# Mutating a minibinder against a metal-dependent transcriptional regulator

A histidine, able both to pack against side chains and to hydrogen-bond with them, sits beside two aromatic residues on one helix of the target, a metal-dependent transcriptional regulator from Eubacteriales. Facing it is a 70-residue minibinder with two helices joined by a loop. All structures and effects on binding here are computed predictions, not measurements.

Target sequence, possibly a single domain: MSLPESLENYLENIFILSRHQPIVKAVDLARAMEFSKPSVSRAVHILEDEGYITIGEHGNLILTDTGSEIASKVYERHLFLTELFKAMGVDPQTAEKDACEVEHAISASTFNLLKEHISYFVENLSEEDNPLNLTPEDLGNIEDKINAPPATDDSL

Starting binder: PPTPETGTPAERRRARRAEVARRMATFLVELRTVLAILEDGGGRFAPQVIRRLRRYIPSVTRVREEARRQ

Computed backbone of the complex, before any changes:
Amino acid sequence: MSLPESLENYLENIFILSRHQPIVKAVDLARAMEFSKPSVSRAVHILEDEGYITIGEHGNLILTDTGSEIASKVYERHLFLTELFKAMGVDPQTAEKDACEVEHAISASTFNLLKEHISYFVENLSEEDNPLNLTPEDLGNIEDKINAPPATDDSL
Amino acid sequence: PPTPETGTPAERRRARRAEVARRMATFLVELRTVLAILEDGGGRFAPQVIRRLRRYIPSVTRVREEARRQ
């Protein structure tokens, strides 16, 4: 049974924050997601009860192995949408904002089907049969971004 | 029966075009569903995306129709 999309978004944000700071608290999550503290507290307790996080010393939110697997997949979806919109000609700041909004507006299963068809067309159709006008280079750049190490480790 | 991976070259091409038509039909449903959700849920959240997706529908439709005729 899959985790609800709203809770996956919490895991994604814990994942993102943990890459940039050693301690992630519910207040950090509430600030990052622009949600109320009561809403975040409820989500965090559900995630702990379901085994996706543990709450350590000083309220530190720690992803379990299961939580990390989900969070990284959701993060990869966010990166895919952001880079796709940039390839479509949307400016980078708008692309990131719109990626977040689209991710929240559509189900994960709808997103996965959309991604599957985009990948199919880029990988299997000639340019004249590709209705999205996306190139193998565009998809490769997106995949490179998804698989890249965190930006703080990249000296280039 | 032939698949996109088996059969003579002509049979494989025909099977690939049938698969393209099938996938384009499904993709049109997905695009329209996504557009309906975005437009209904407050289209101002992703206006550039909505415009770009709308432009793809005629292209996907054309490819589906050409694949169906082949």

Residues numbered up to 70 below belong to the binder, and all higher ones to the target. Each step is compared with the parent sequence, the best design so far.

1. In the binder's first helix, Arg23 forms a salt bridge with target Glu116 and rests against His117 and Tyr120. In the second, Val49 touches Phe85 and Asp98. What is the predicted effect on binding of arginine 23 to lysine with valine 49 to leucine? Neutral, so the parent stays. The salt bridge, the contact from position 49 to Asp98 and that from Leu38 to Val102 all disappear, suggesting that none is essential here.

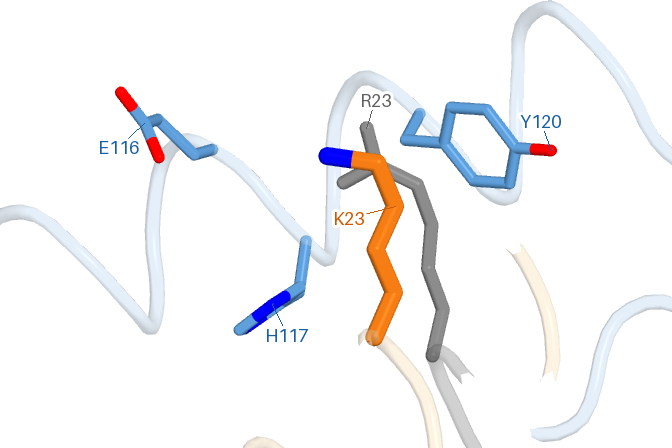
Arginine 23 to lysine, with the old side chain gray, the new one orange, and target Glu116, His117 and Tyr120 blue. Only one of the repeated predictions is pictured each time, with dashes for its possible hydrogen bonds; only those that persist from model to model count as bonds in the text.

2. Arg23 pairs with target Glu116, while Val60 lies against Pro131. Which way does predicted binding move with arginine 23 to leucine and valine 60 to leucine? Downward, and the variant cannot be placed reliably. Lost polarity at 23 or crowding at 60 could be responsible.

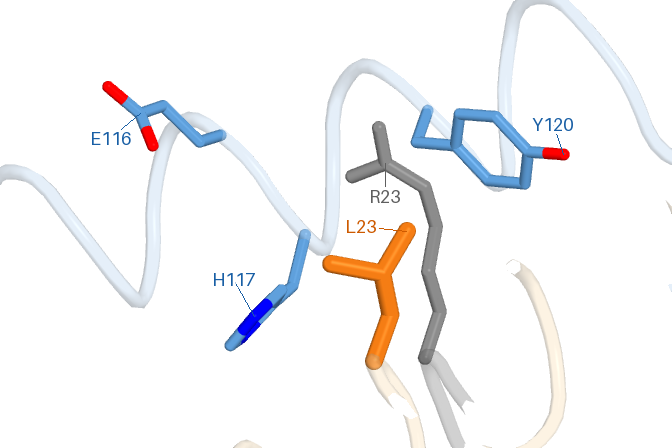
Arginine 23 to leucine, beside target Glu116, His117 and Tyr120.

3. Ile37, in the first helix, contacts target Ala105 and Ile106. Does isoleucine 37 to valine raise predicted binding? It doesn't; binding is flat, and the parent stays. The shorter valine reaches only Ala105, so the Ile106 contact seems to add little.

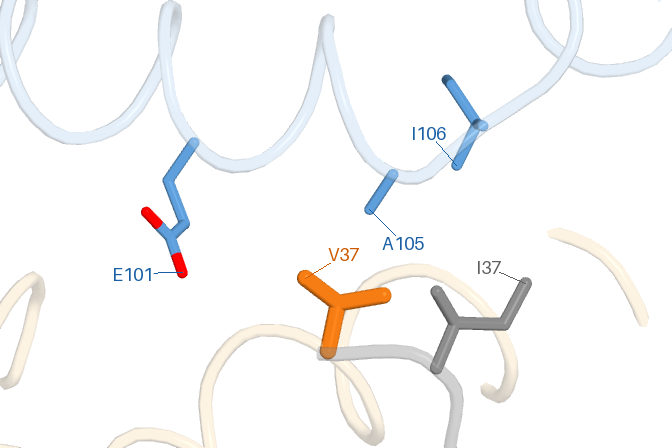
Isoleucine 37 to valine, near target Glu101, Ala105 and Ile106.

4. Leu31 in the first helix grazes target Leu114. Ala46 in the loop touches Asp98 and makes a backbone hydrogen bond to Glu101. What is the computed effect of leucine 31 to methionine with alanine 46 to valine? Negative. No dependable pose emerges. Branched valine may fit poorly where the loop backbone approaches the target, though methionine could share the blame.

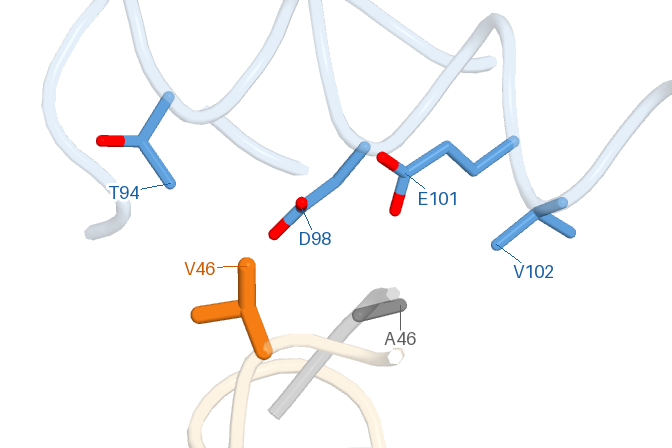
Alanine 46 to valine, overlaid on the earlier pose with target Thr94, Asp98, Glu101 and Val102.

5. Met24, in the first helix, sits against target Phe121 and Pro131. In which direction does methionine 24 to lysine shift modelled binding? Neither, and methionine stays. Lysine keeps both contacts, probably through its hydrocarbon stem. Elsewhere, Leu31 gains Met88, Arg52 loses its hydrogen bond to that residue, and Tyr56 leaves Leu132.

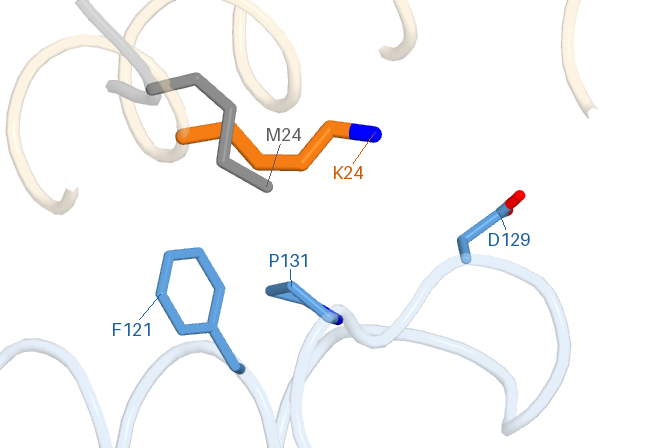
Methionine 24 to lysine near target Phe121, Asp129 and Pro131, with the old binder overlaid on the new pose.

6. The loop's Phe45 touches target Glu101, and Arg52 in the second helix lies along Met88, hydrogen-bonding to its backbone. Does phenylalanine 45 to leucine with arginine 52 to asparagine raise predicted binding? It doesn't; it lowers it, leaving the pose uncertain. Both replacements are smaller and may fall short of their partners.

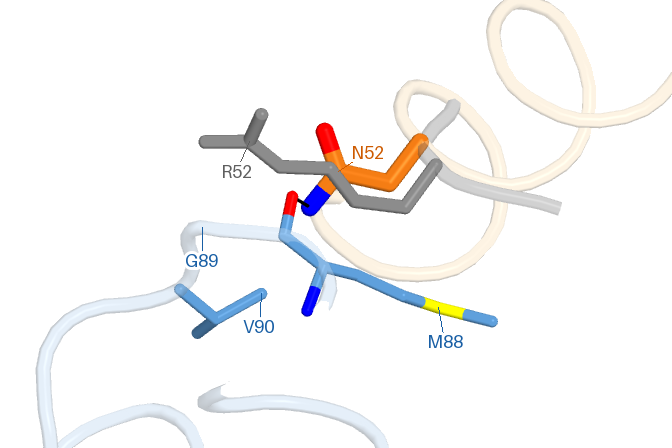
Arginine 52 to asparagine, beside target Met88, Gly89 and Val90.

7. Val20, in the first helix, only brushes target Tyr120 and Leu125. What is the predicted effect of valine 20 to isoleucine? Positive. Isoleucine settles against Leu125, its extra carbon presumably closing a gap between hydrophobic side chains. This variant becomes the parent sequence.

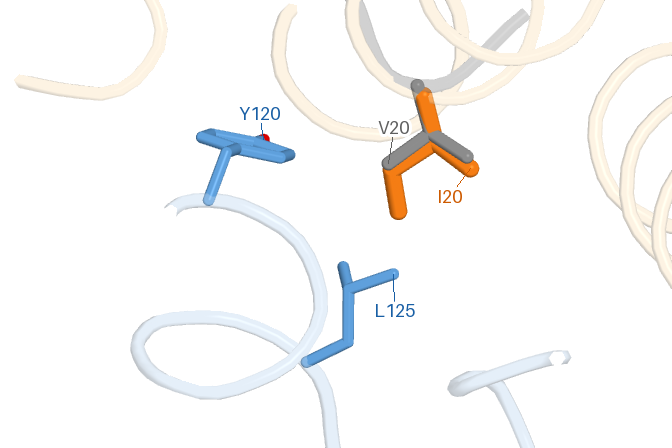
Valine 20 to isoleucine, with target Tyr120 and Leu125.

8. In this parent, Arg23 touches target His117 and Tyr120, and Val49 touches Phe85 and Asp98. Where does computed binding go with arginine 23 to histidine and valine 49 to alanine? Sharply downward, with no trustworthy pose. Alanine may leave a hollow beside Phe85, but this step alone cannot separate the mutations.

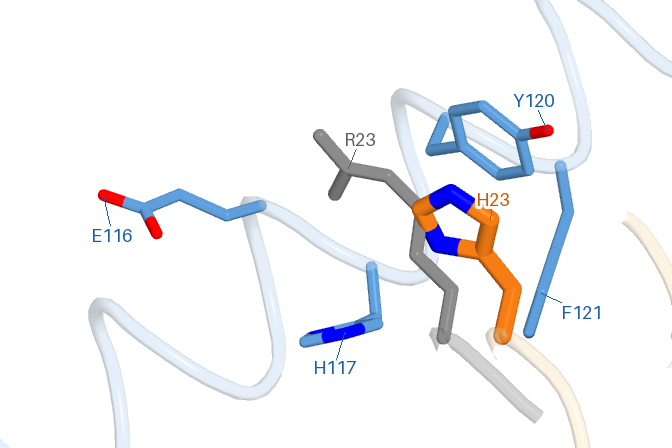
Arginine 23 to histidine, among target Glu116, His117, Tyr120 and Phe121.

9. Glu30, in the first helix, contacts target Leu113 and hydrogen-bonds to His117. Does glutamate 30 to alanine raise expected binding? It doesn't; binding holds level, and glutamate stays. Alanine merely skims Thr110 and Leu114, while Ala46 gains a backbone hydrogen bond to Asp98 and Val49 reaches Val90, perhaps offsetting the loss.

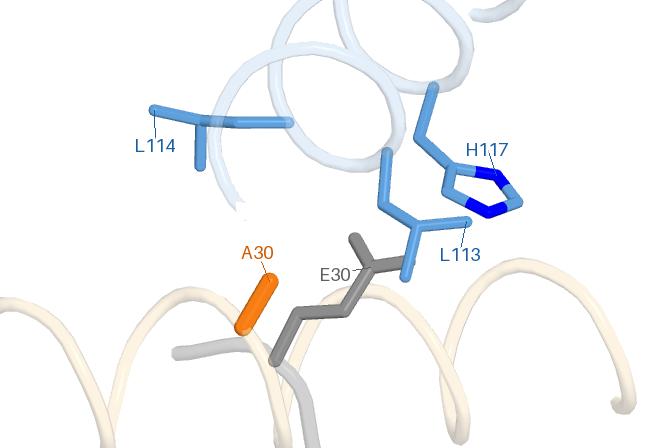
Glutamate 30 to alanine, near target Leu113, Leu114 and His117.

10. Thr26 in the first helix rests on target His117, and Glu66 in the second lies near the similarly charged Asp129. What is the predicted effect of threonine 26 to glutamate with glutamate 66 to arginine? Positive. Glu26 hydrogen-bonds to His117. Arg66 forms salt bridges with Glu128 and Asp129 and hydrogen-bonds to the Glu128 backbone. Turning repulsion into attraction plausibly helps, although neither mutation is tested alone. Both are carried forward.

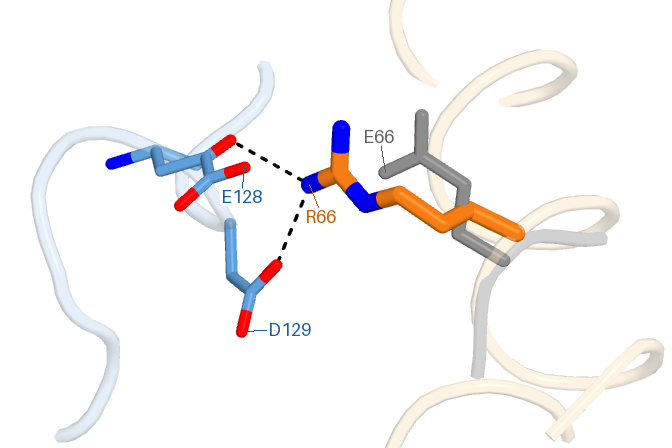
Glutamate 66 to arginine, with target Glu128 and Asp129.

11. Val34 in the first helix contacts target Ile106 and Leu114, while Val49 meets Phe85 and Asp98. Which way does modelled binding move with valine 34 to leucine and valine 49 to threonine? Upward. Leu34 switches to Phe85. Thr49 keeps both partners, adds Val90 and hydrogen-bonds to Asp98; a valine-like shape bearing a hydroxyl seems suited to this partly polar spot. Other contacts shift too, with Arg23 regaining Glu116 and Phe27 losing Leu132, so credit cannot be assigned. Both mutations join the parent sequence.

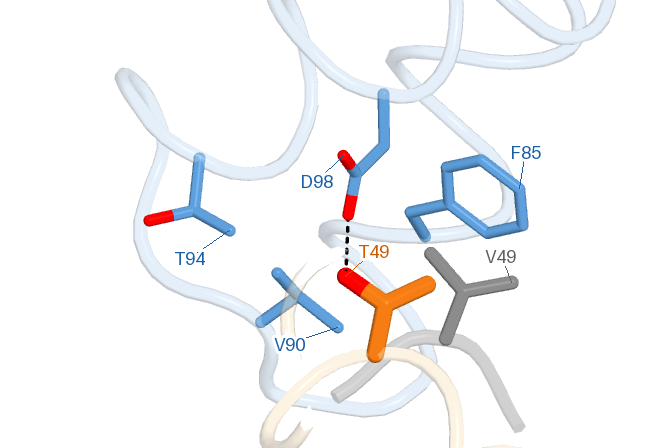
Valine 49 to threonine, among target Phe85, Val90, Thr94 and Asp98.

12. Phe45 now covers target Asp98, Glu101 and Val102. Gln48, in the second helix, touches Val90 and hydrogen-bonds to the side chain and backbone of Asp91. Does phenylalanine 45 to asparagine with glutamine 48 to phenylalanine raise predicted binding? No, it lowers it. Asn45 makes only a backbone hydrogen bond to Lys97, and Phe48 keeps only Val90. The lost ring packing and Asp91 bonds probably outweigh gains elsewhere.

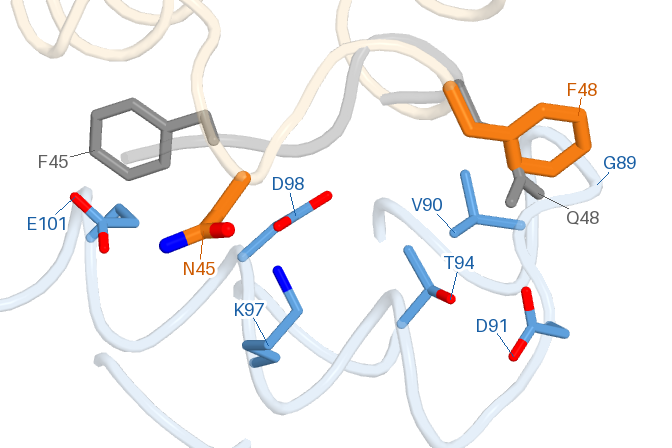
Glutamine 48 to phenylalanine and phenylalanine 45 to asparagine, near target Val90, Asp91, Lys97, Asp98 and Glu101.

13. Arg23 now pairs with target Glu116, hydrogen-bonds to His117 and touches Tyr120 and Phe121. Met24 contacts Phe121 and Pro131. What is the computed effect of arginine 23 to histidine with methionine 24 to leucine? Neutral, so neither is kept. These positions retain every partner but Glu116. Histidine's acceptability here points to Ala49 as the likelier culprit in step 8, though the parents differ.

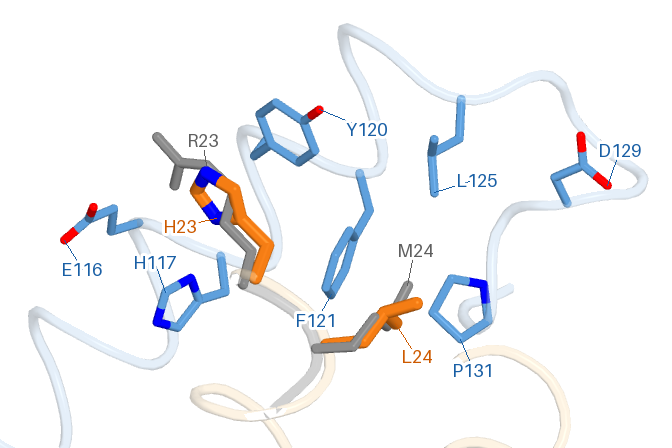
Arginine 23 to histidine and methionine 24 to leucine, near target Glu116, His117, Tyr120, Phe121 and Pro131.

14. With Met24 still against target Phe121 and Pro131, which way does methionine 24 to leucine alone move predicted binding? Neither way, and the parent stands. Leucine preserves both contacts and appears an adequate hydrophobic substitute. Arg66 loses its salt bridge to Asp129 without evident cost.

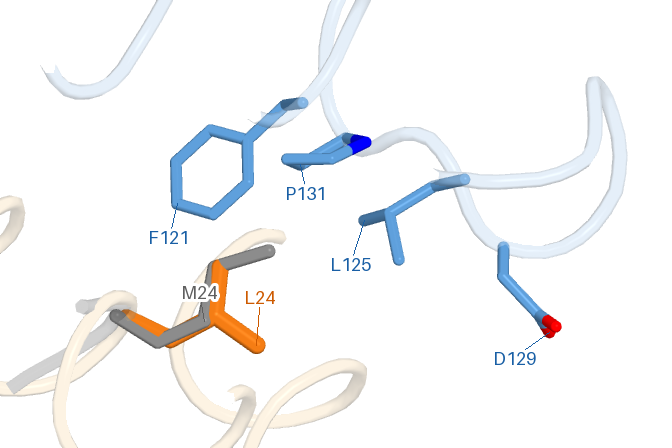
Methionine 24 to leucine, with target Phe121, Leu125, Asp129 and Pro131.

15. Does methionine 24 to alanine, at that same contact with target Phe121 and Pro131, raise modelled binding? It doesn't; binding is flat, and methionine stays. Alanine scarcely reaches Phe121, while binder Val63 picks up Pro131. Position 24 apparently contributes little.

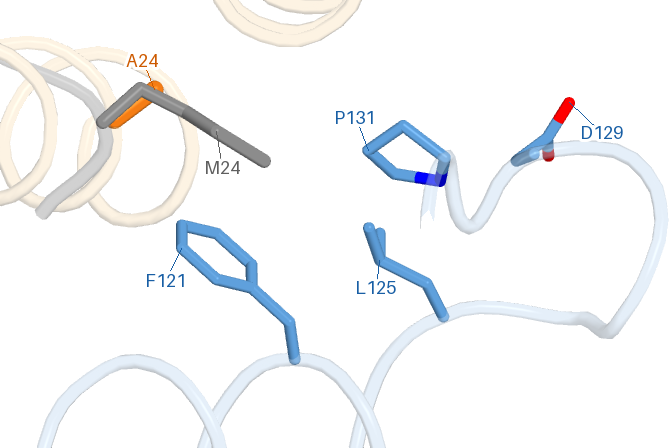
Methionine 24 to alanine, with target Phe121, Leu125, Asp129 and Pro131.

16. Gln48 touches target Val90 and hydrogen-bonds to Asp91. What is the predicted effect of glutamine 48 to glutamate? Neutral, leaving the parent unchanged. Glutamate keeps Val90 and the bond to the Asp91 backbone. It lacks glutamine's amide donor and loses the side-chain bond, which therefore seems dispensable.

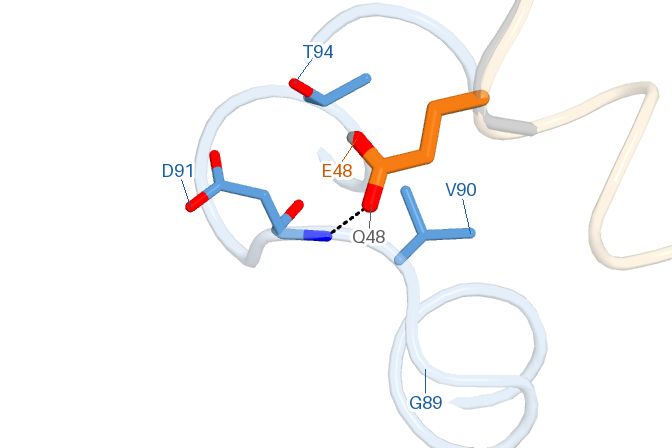
Glutamine 48 to glutamate, beside target Gly89, Val90, Asp91 and Thr94.

17. Phe27, in the first helix, nestles among target Leu114, His117, Ile118 and Phe121, while Arg52 spans Met88, Gly89 and Val90. Where does expected binding go with phenylalanine 27 to tyrosine and arginine 52 to tryptophan? It stays about level, and neither is adopted. Both keep their partners, and Trp52 adds a hydrogen bond to the Gly89 backbone. These large replacements probably cover much the same surface.

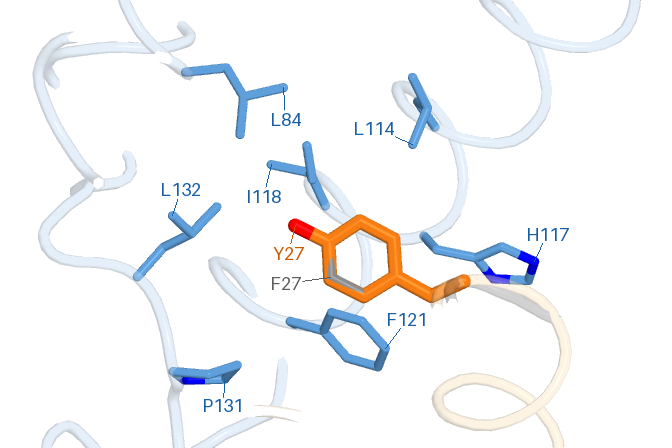
Phenylalanine 27 to tyrosine, among target Leu114, His117, Ile118 and Phe121.

18. Ala46 makes a backbone hydrogen bond to target Asp98, and Leu53 in the second helix leans on Met88. Does alanine 46 to glycine with leucine 53 to lysine raise predicted binding? It doesn't; it lowers it greatly, and no reliable pose remains. Glycine may loosen the loop, lysine may bring charge into a hydrophobic contact, or both.

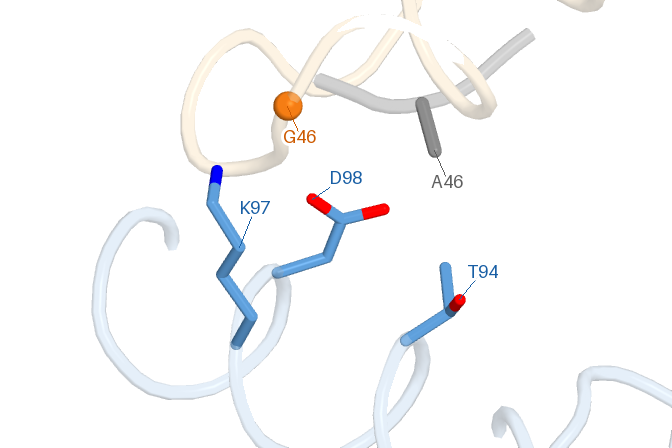
Alanine 46 to glycine, overlaid on the earlier pose with target Thr94, Lys97 and Asp98.

The best design comes from step 11 and is predicted to bind far better than the start. It carries valine 20 to isoleucine, threonine 26 to glutamate, valine 34 to leucine, valine 49 to threonine and glutamate 66 to arginine.

Final binder: PPTPETGTPAERRRARRAEIARRMAEFLVELRTLLAILEDGGGRFAPQTIRRLRRYIPSVTRVRERARRQ

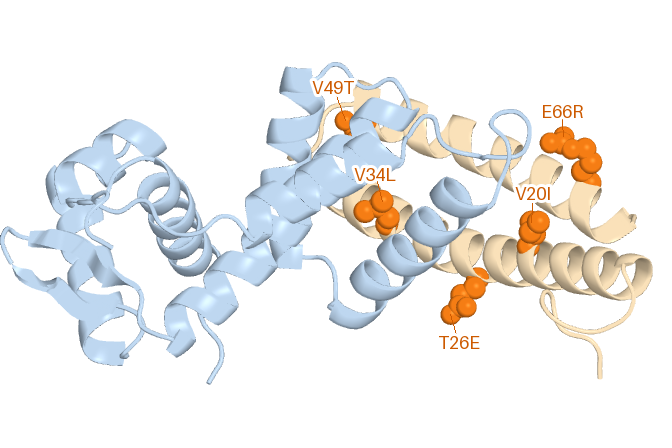
The final complex, with the target pale blue, the binder pale orange and side chains that differ from the start as orange spheres.

Along the binder's first helix, the predictions favor isoleucine at 20 against target Leu125, the only gain traced to a single mutation. The best design surrounds His117 with an aromatic ring at 27 and hydrogen-bonding side chains at 23 and 26. It meets Phe85 with leucine at 34 and threonine at 49, whose hydroxyl also serves Asp98, and covers Met88 with a large residue at 52 and a hydrophobic one at 53. The favored loop keeps phenylalanine at 45 and alanine at 46, and a positive charge at 66 appears to suit the target's acidic Glu128 and Asp129. Positions 24, 30, 37 and 48 tolerate the single mutations tried.

The warnings all come from paired mutations and are less certain. The predictions disfavor variants that shrink 45, 49 or 52, replace Ala46, put charge at 53, place hydrophobic residues at 23 or 48, or add bulk at 60.